A tryptophan, followed in sequence by a glutamate and a histidine, was the landmark of this site on the iron superoxide dismutase of Mycobacterium tuberculosis. The binder was an 81-residue miniprotein. Nothing here was measured: all structures and outcomes were predicted.

Target sequence: MAEYTLPDLDWDYGALEPHISGQINELHHSKHHATYVKGANDAVAKLEEARAKEDHSAILLNEKNLAFNLAGHVNHTIWWKNLSPNGGDKPTGELAAAIADAFGSFDKFRAQFHAAATTVQGSGWAALGWDTLGNKLLIFQVYDHQTNFPLGIVPLLLLDMWEHAFYLQYKNVKVDFAKAFWNVVNWADVQSRYAAATSQTKGLIFG

Starting binder: SIFEVEDFDGLEPEQIPHVAFDFFLMDLGQNGLLHQLDLSDPEVRARAEEFIELLIEEAGMTREEAERFFADKAAEYARGR

Predicted starting complex, target first:
């Protein structure tokens, strides 16, 4: 059976300097993300073993571990793709039009996203997603990796607000990290995810 | 533990508590314990004690400083949830 794997990054750990340090990226990818991958694989394996033995006595733990670790793996997989040493500037094309339609302008979108990011308490994320039910873009906050996430949303842009994402460089000034993020956003990736979400999820919730 | 002491190599002393607390949250998550940091759960308390001892040993904090750091971070984590 195929297992989850730690994806390679498209850029060297130091490639996002001075916005996100190579020290952060190396620890974040090689330790944090790798741990989520292992935890997700372990949870799936334990669920398979429980089925084979017809013993579901650990179901509560196994489902909690699955949710936490698989969401951690998914969010970090998107996170690395959302970033580029050649990133920044603004989206174009259909995504730019959709952002303007949903939020009024790119600047208004950015202000709302920034507010969502800087008010995440403890561990969590700010997110831009495609609402597959309402066919619109929404900004939302995620607790940890798997909690407070609206159902039926396809995440397009994630900003990691866990301290492992910024503390070694920005300390307690997470506003500066959130500002620096815009210099490294891979809008090509976000645009591709938008195109896939709008074309491939029609009728998914309604049938 | 999901981290090694070497994971703190090259860090300034004031950085270690924050890196370690992030690993502490991940350790809770790896064990189905990451909720509201429920200190009534003895498994959570045991891991919190290990975290506090780690701060004393690796960050050079007094027990009082480490306990205060933990309490502040735990409250921040729980706030708004």
């Amino acid at each position: 059976m195929a297992e989850y794997t730690l994806p390679d990054l498209d850029w060297d750990y130091g490639a996002l300097e001075p916005h996100i340090s190579g020290q952060i990226n190396e620890l974040h990818h090689s330790k944090h993300h790798a741990t989520y991958v292992k935890g997700a694989n372990d949870a799936v394996a334990k669920l398979e073993e429980a089925r084979a033995k017809e013993d579901h006595s650990a179901i509560l733990l196994n489902e909690k571990n699955l949710a936490f670790n698989l969401a951690g793996h998914v969010n970090h997989t998107i996170w690395w793709k959302n970033l580029s040493p050649n990133g920044g500037d603004k989206p174009t094309g259909e995504l730019a039009a959709a952002i303007a339609d949903a939020f009024g302008s790119f600047d208004k979108f950015r202000a709302q996203f920034h507010a969502a990011a800087t008010t995440v308490q403890g561990s969590g994320w700010a997110a831009l997603g495609w609402d597959t039910l309402g066919n619109k873009l929404l900004i939302f906050q995620v607790y940890d990796h798997q909690t407070n996430f609206p159902l039926g949303i396809v995440p397009l842009l994630l900003l990691d607000m866990w301290e492992h994402a910024f503390y070694l460089q920005y300390k307690n000034v997470k506003v500066d990290f959130a500002k620096a993020f815009w210099n490294v956003v891979n809008w090509a990736d976000v645009q591709s995810r938008y195109a896939a979400a709008t074309s491939q999820t029609k009728g998914l919730i309604f049938g | 533990s999901i981290f090694e002491v070497e994971d703190f190599d090259g860090l300034e002393p004031e950085q270690i508590p924050h890196v370690a607390f992030d690993f502490f949250l991940m350790d809770l998550g790896q064990n189905g314990l990451l909720h509201q940091l429920d200190l009534s759960d003895p498994e959570v308390r045991a891991r919190a004690e290990e975290f506090i001892e780690l701060l004393i040993e690796e960050a050079g904090m007094t027990r009082e400083e480490a306990e205060r750091f933990f309490a502040d971070k735990a409250a921040e984590y729980a706030r708004g949830r």

The binder's first helix laid Leu25 against target Trp162, while its His18 and Asp22 hydrogen-bonded to target Glu163 and His164, respectively. The binder's third helix and tail reached target Tyr143 and Asp144, and its N-terminal loop met target Lys31.

## Candidate 1

With arginine in place of His18, glutamine in place of Phe23 and serine in place of Asn31, the binder scored about level with the start. Arg18 traded histidine's hydrogen bonds for a salt bridge to target Glu163, while Gln23 gave up the packing against target Lys31 and His32. Gain and loss may have cancelled, and nothing was kept.

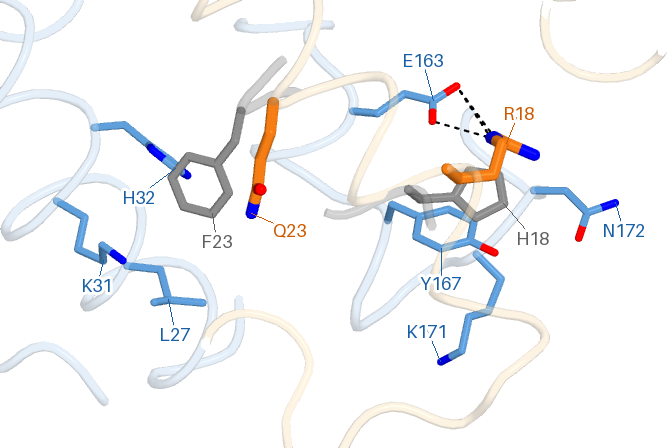
Arginine in place of His18 and glutamine in place of Phe23, old side chains gray and new orange, with target Lys31, His32, Glu163 and Tyr167 in blue. Only one of the repeated predictions is pictured each time, with dashes for its possible hydrogen bonds; the description keeps to bonds found in a majority of the models.

## Candidate 2

Glutamine in place of His35 and serine in place of Glu76 left the score essentially unchanged. Ser76 removed a negative charge near target Glu163, but binder His18 lost its hydrogen bond to that glutamate and binder Leu25 left target Trp162. The start remained the current lead.

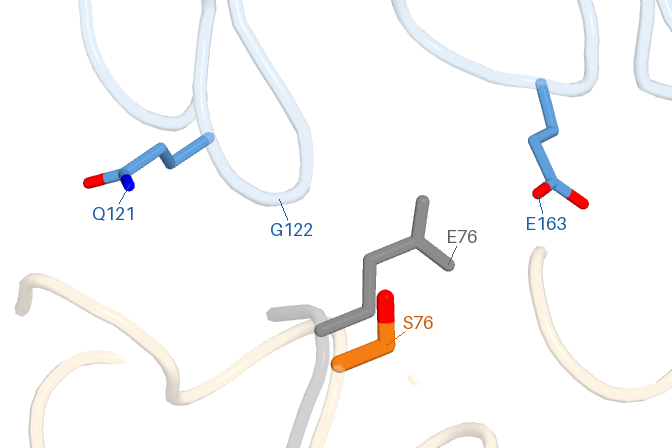
Serine in place of Glu76, with target Gln121, Gly122 and Glu163.

## Candidate 3

Aspartate in place of Glu4 was slightly superior by the score. The glutamate had only grazed target Lys31, whereas aspartate formed a salt bridge with it, probably because the shorter side chain positioned the same charge better. This became the current lead.

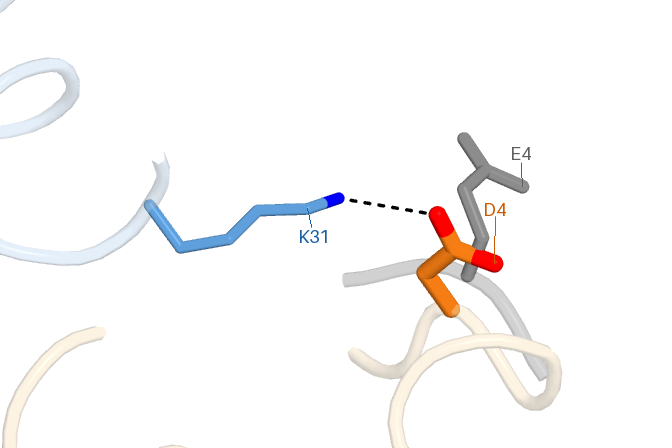
Aspartate in place of Glu4, with target Lys31.

## Candidate 4

Tryptophan in place of Asp4, tyrosine in place of Asp7 and tyrosine in place of Arg81 roughly matched the current lead in silico and were not kept. At target Lys31, aromatic packing replaced the aspartates' salt bridges, and binder Glu6 took over the charge pairing. Tyr81 still lay against target Tyr143 but held target Asp144 by a hydrogen bond instead of a salt bridge.

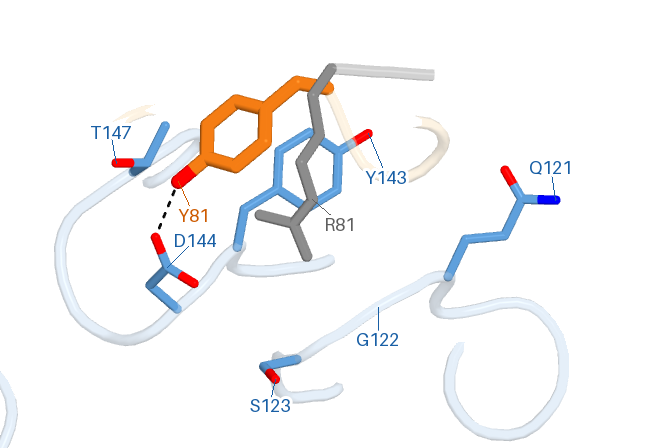
Tyrosine in place of Arg81, with target Tyr143, Asp144 and Thr147.

## Candidate 5

With tyrosine in place of His18, the design was expected to be a weaker binder. The new ring still rested on target Tyr167 but lacked histidine's hydrogen bonds to target Glu163 and Tyr167, suggesting that packing alone was insufficient here.

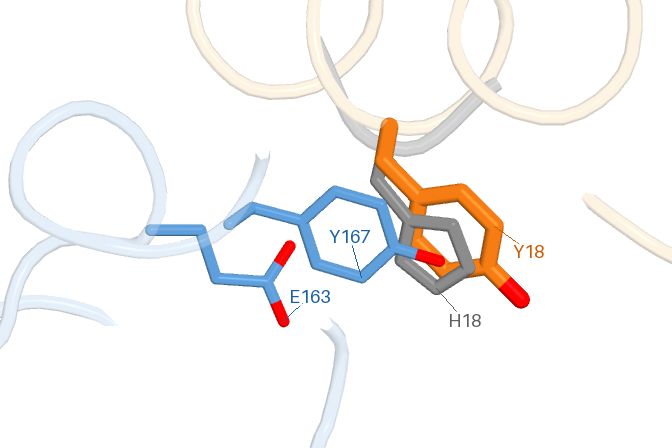
Tyrosine in place of His18, with target Glu163 and Tyr167.

## Candidate 6

Glutamate in place of Asp4, tryptophan in place of Gln15 and isoleucine in place of Gly29 were far inferior by the score. The salt bridge from position 4 to target Lys31 disappeared, though Trp15 spread across target Tyr167, Leu168 and Lys171. Ile29 met target Phe68 while binder Gly32 and Leu34 lost their contacts, so its bulk may have displaced their loop.

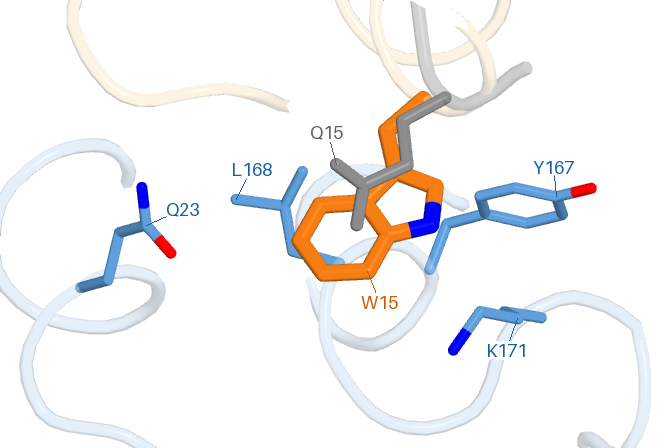
Tryptophan in place of Gln15, with target Tyr167, Leu168 and Lys171.

## Candidate 7

Glutamine in place of Asp7, serine in place of Asp22 and arginine in place of Lys73 greatly underperformed in silico. Ser22 still bonded to the side chain of target His164 but missed the backbone of target Glu163 and His164. Arg73 preserved its predecessor's salt bridge, while target Lys31 lost those from binder positions 4 and 7. Either set of losses could have mattered.

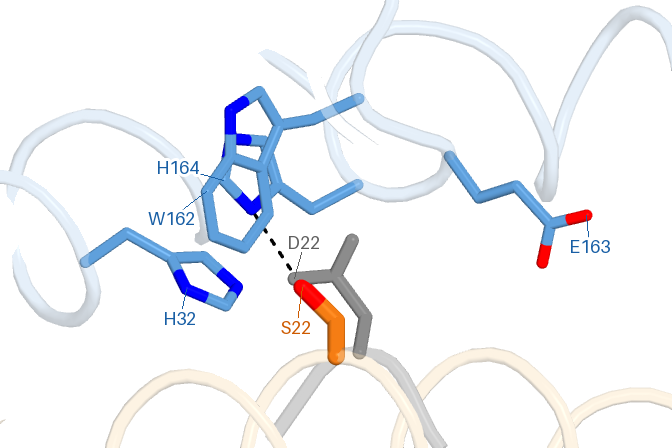
Serine in place of Asp22, with target His32, Trp162, Glu163 and His164.

## Candidate 8

Arginine in place of His18 and alanine in place of Gly29 were expected to give a much weaker binder. Arg18 engaged target Glu163 and Tyr167, and Ala29 touched target Phe68, but binder Asp4, Leu25 and Gln30 lost contacts. Since Arg18 had been tolerated in candidate 1, suspicion fell on replacing the glycine, although that substitution was never isolated.

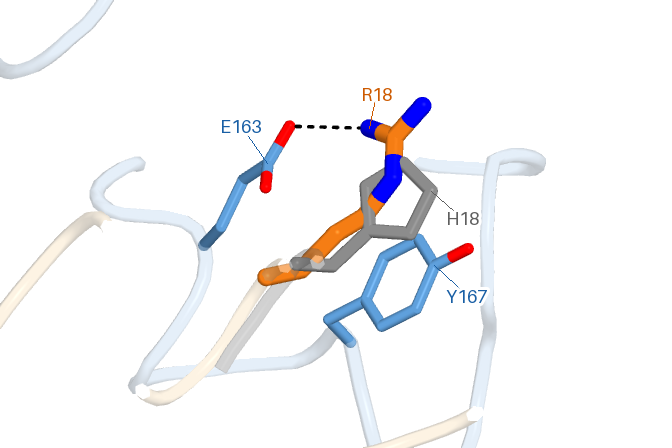
Arginine in place of His18, with target Glu163 and Tyr167.

## Candidate 9

Isoleucine in place of Phe23 and aspartate in place of Gln30 made no real difference to the score and were dropped. Ile23 surrendered the ring's packing against target Leu27 and His32, while Asp30 preserved the hydrogen bonds to target Asn65 and Asn69. New contacts, including binder Met26 against target Trp162, may have compensated.

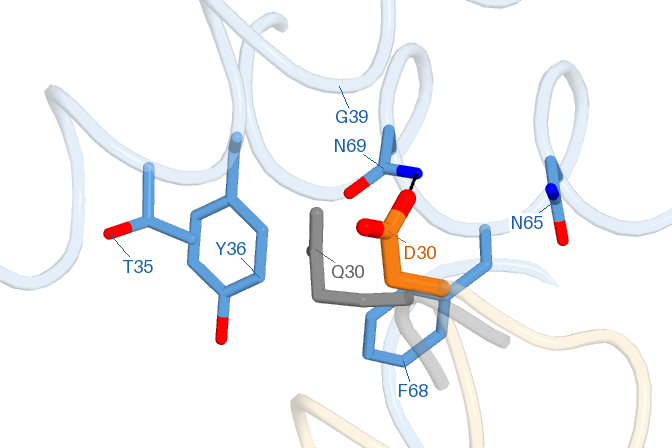
Aspartate in place of Gln30, with target Thr35, Asn65 and Asn69.

## Candidate 10

Isoleucine in place of Val19 and asparagine in place of Gln30 outperformed the current lead in silico, and both were carried forward. Ile19 sat against target Leu168 as valine had. Asn30 left target Thr35 but retained the hydrogen bonds to target Asn65 and Asn69, and binder His18 gained packing against target Glu163. Isoleucine may have filled the hydrophobic patch better, but the contacts did not clearly explain the gain.

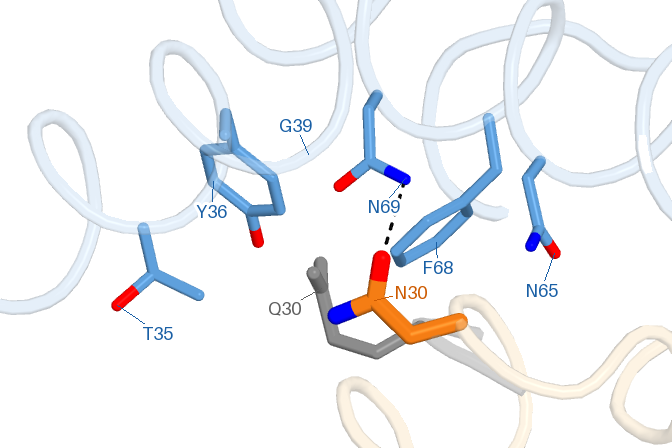
Asparagine in place of Gln30, with target Thr35, Asn65 and Asn69.

## Candidate 11

Tyrosine in place of Lys73 scored on a par with the current lead. A hydrogen bond and packing replaced the salt bridge to target Glu163, apparently an even exchange, and the lysine stayed.

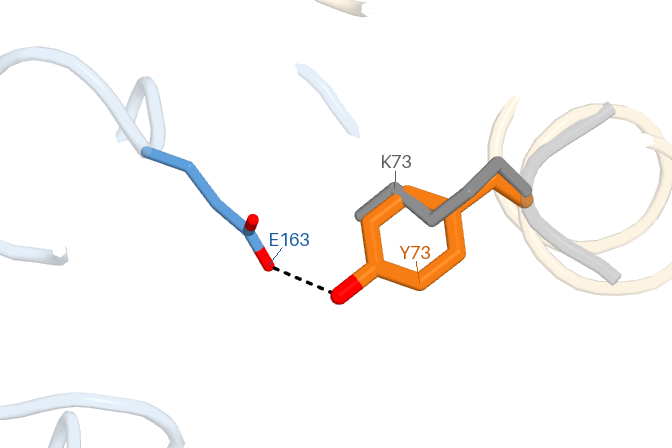
Tyrosine in place of Lys73, with target Glu163.

## Candidate 12

With aspartate in place of Glu14, tryptophan in place of Phe21 and isoleucine in place of Leu37, the design was expected to be a slightly stronger binder and became the current lead. Asp14 formed a salt bridge with target Lys171, which glutamate had only brushed. That was a plausible cause, though Trp21 and Ile37, with no lasting target contact, could have acted through the binder's fold.

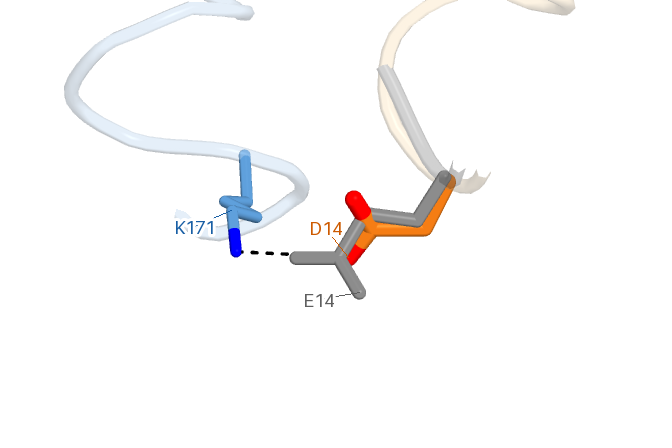
Aspartate in place of Glu14, with target Lys171.

## Candidate 13

Tyrosine in place of Leu11 and tryptophan in place of Asn30 were inferior by the score. Tyr11 added packing against target Gln23, and Trp30 against target Lys38, Gly39 and Asp42. However, the backbone bond from position 30 to target Asn65 went, as did the salt bridges of binder Asp7 and Asp14. The large rings may have shifted the binder.

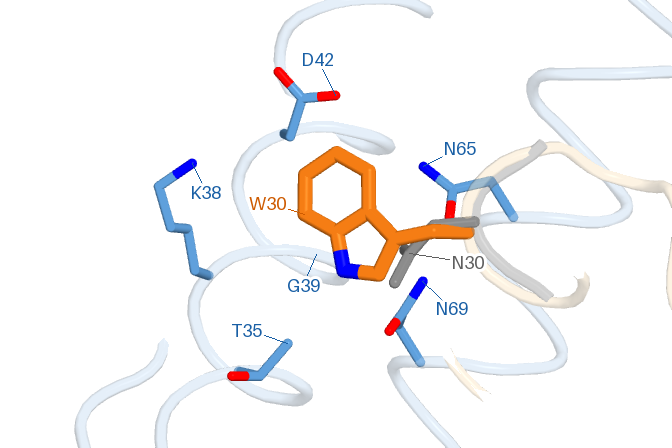
Tryptophan in place of Asn30, with target Lys38, Gly39, Asp42, Asn65 and Asn69.

## Candidate 14

Methionine in place of Gln15, glutamine in place of Phe23 and tyrosine in place of Arg81 underperformed by a wide margin in silico. Met15 lacked glutamine's hydrogen bond to the backbone of target Leu168, Gln23 disengaged, and Tyr81 lost the bonds to target Gln121 and Ser123 and the salt bridge to target Asp144. The last two substitutions had been tolerated in other combinations, pointing to Met15 or to accumulated losses.

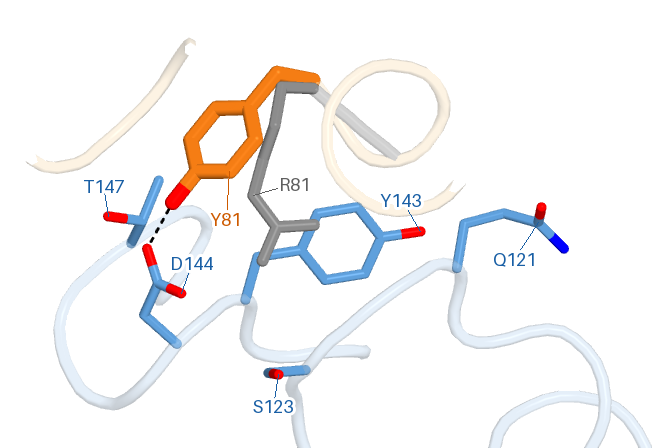
Tyrosine in place of Arg81, with target Gln121, Ser123, Tyr143 and Asp144.

## Candidate 15

Leucine in place of Asp22 was expected to make a far weaker binder. Though similar in shape, leucine could only lean against target Glu163 and His164, where aspartate had hydrogen-bonded to their backbone and the histidine side chain. Covering those polar groups without supplying a partner was the likely cost.

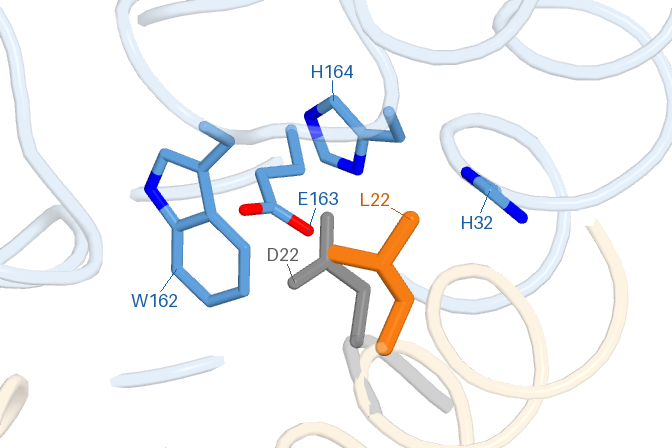
Leucine in place of Asp22, with target His32, Trp162, Glu163 and His164.

## Candidate 16

Tyrosine in place of His18, valine in place of Ile19 and phenylalanine in place of Tyr77 proved far inferior by the score. Val19 kept isoleucine's partners, but Tyr18 again missed target Glu163, and Phe77 lacked the hydroxyl to bond with target Asp144. Tyr18 had hurt on its own, and the missing hydroxyl may have deepened the loss.

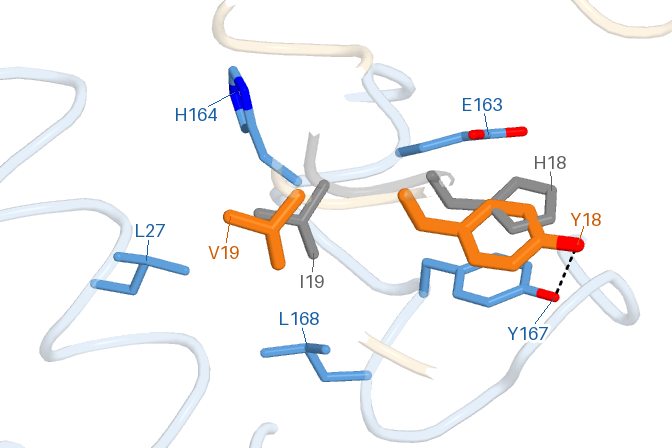
Tyrosine in place of His18 and valine in place of Ile19, with target Leu27, Glu163, Tyr167 and Leu168.

## The overall best

Candidate 12 finished as the best design, far superior to the start by the score. It carried the new residues Asp4, Asp14, Ile19, Trp21, Asn30 and Ile37.

Final binder: SIFDVEDFDGLEPDQIPHIAWDFFLMDLGNNGLLHQIDLSDPEVRARAEEFIELLIEEAGMTREEAERFFADKAAEYARGR

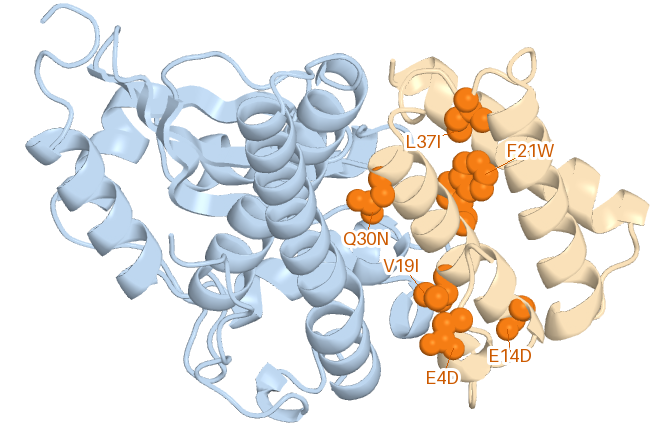
The final complex, target pale blue and binder pale orange, with side chains that differ from the start as orange spheres.

## What this target wanted

The predictions favored a polar centre on the binder's first helix: aspartate at 22, bonding to target His164 and the adjacent backbone, and histidine at 18, bridging target Glu163 and Tyr167. Single substitutions supported both. Around them, the best model placed hydrophobic Leu11 and Ile19 on target Leu168, Leu25 on target Trp162, Met26 on target Tyr36 and Leu34 on target Phe68, though none was tested alone.

At the edges, the predictions favored short polar side chains: aspartate at 4 for target Lys31 and, less certainly, aspartate at 14 for target Lys171 and asparagine at 30 for target Asn69. Binder Tyr77 and Arg81 supplied polar partners for target Asp144, and position 73 accepted lysine or tyrosine.

The clearest things to avoid were leucine at 22 and tyrosine at 18. On the weaker evidence of combined substitutions, the predictions also disfavored serine at 22, replacing Gly29, removing the Tyr77 hydroxyl, and adding hydrophobic bulk at 15 or 30.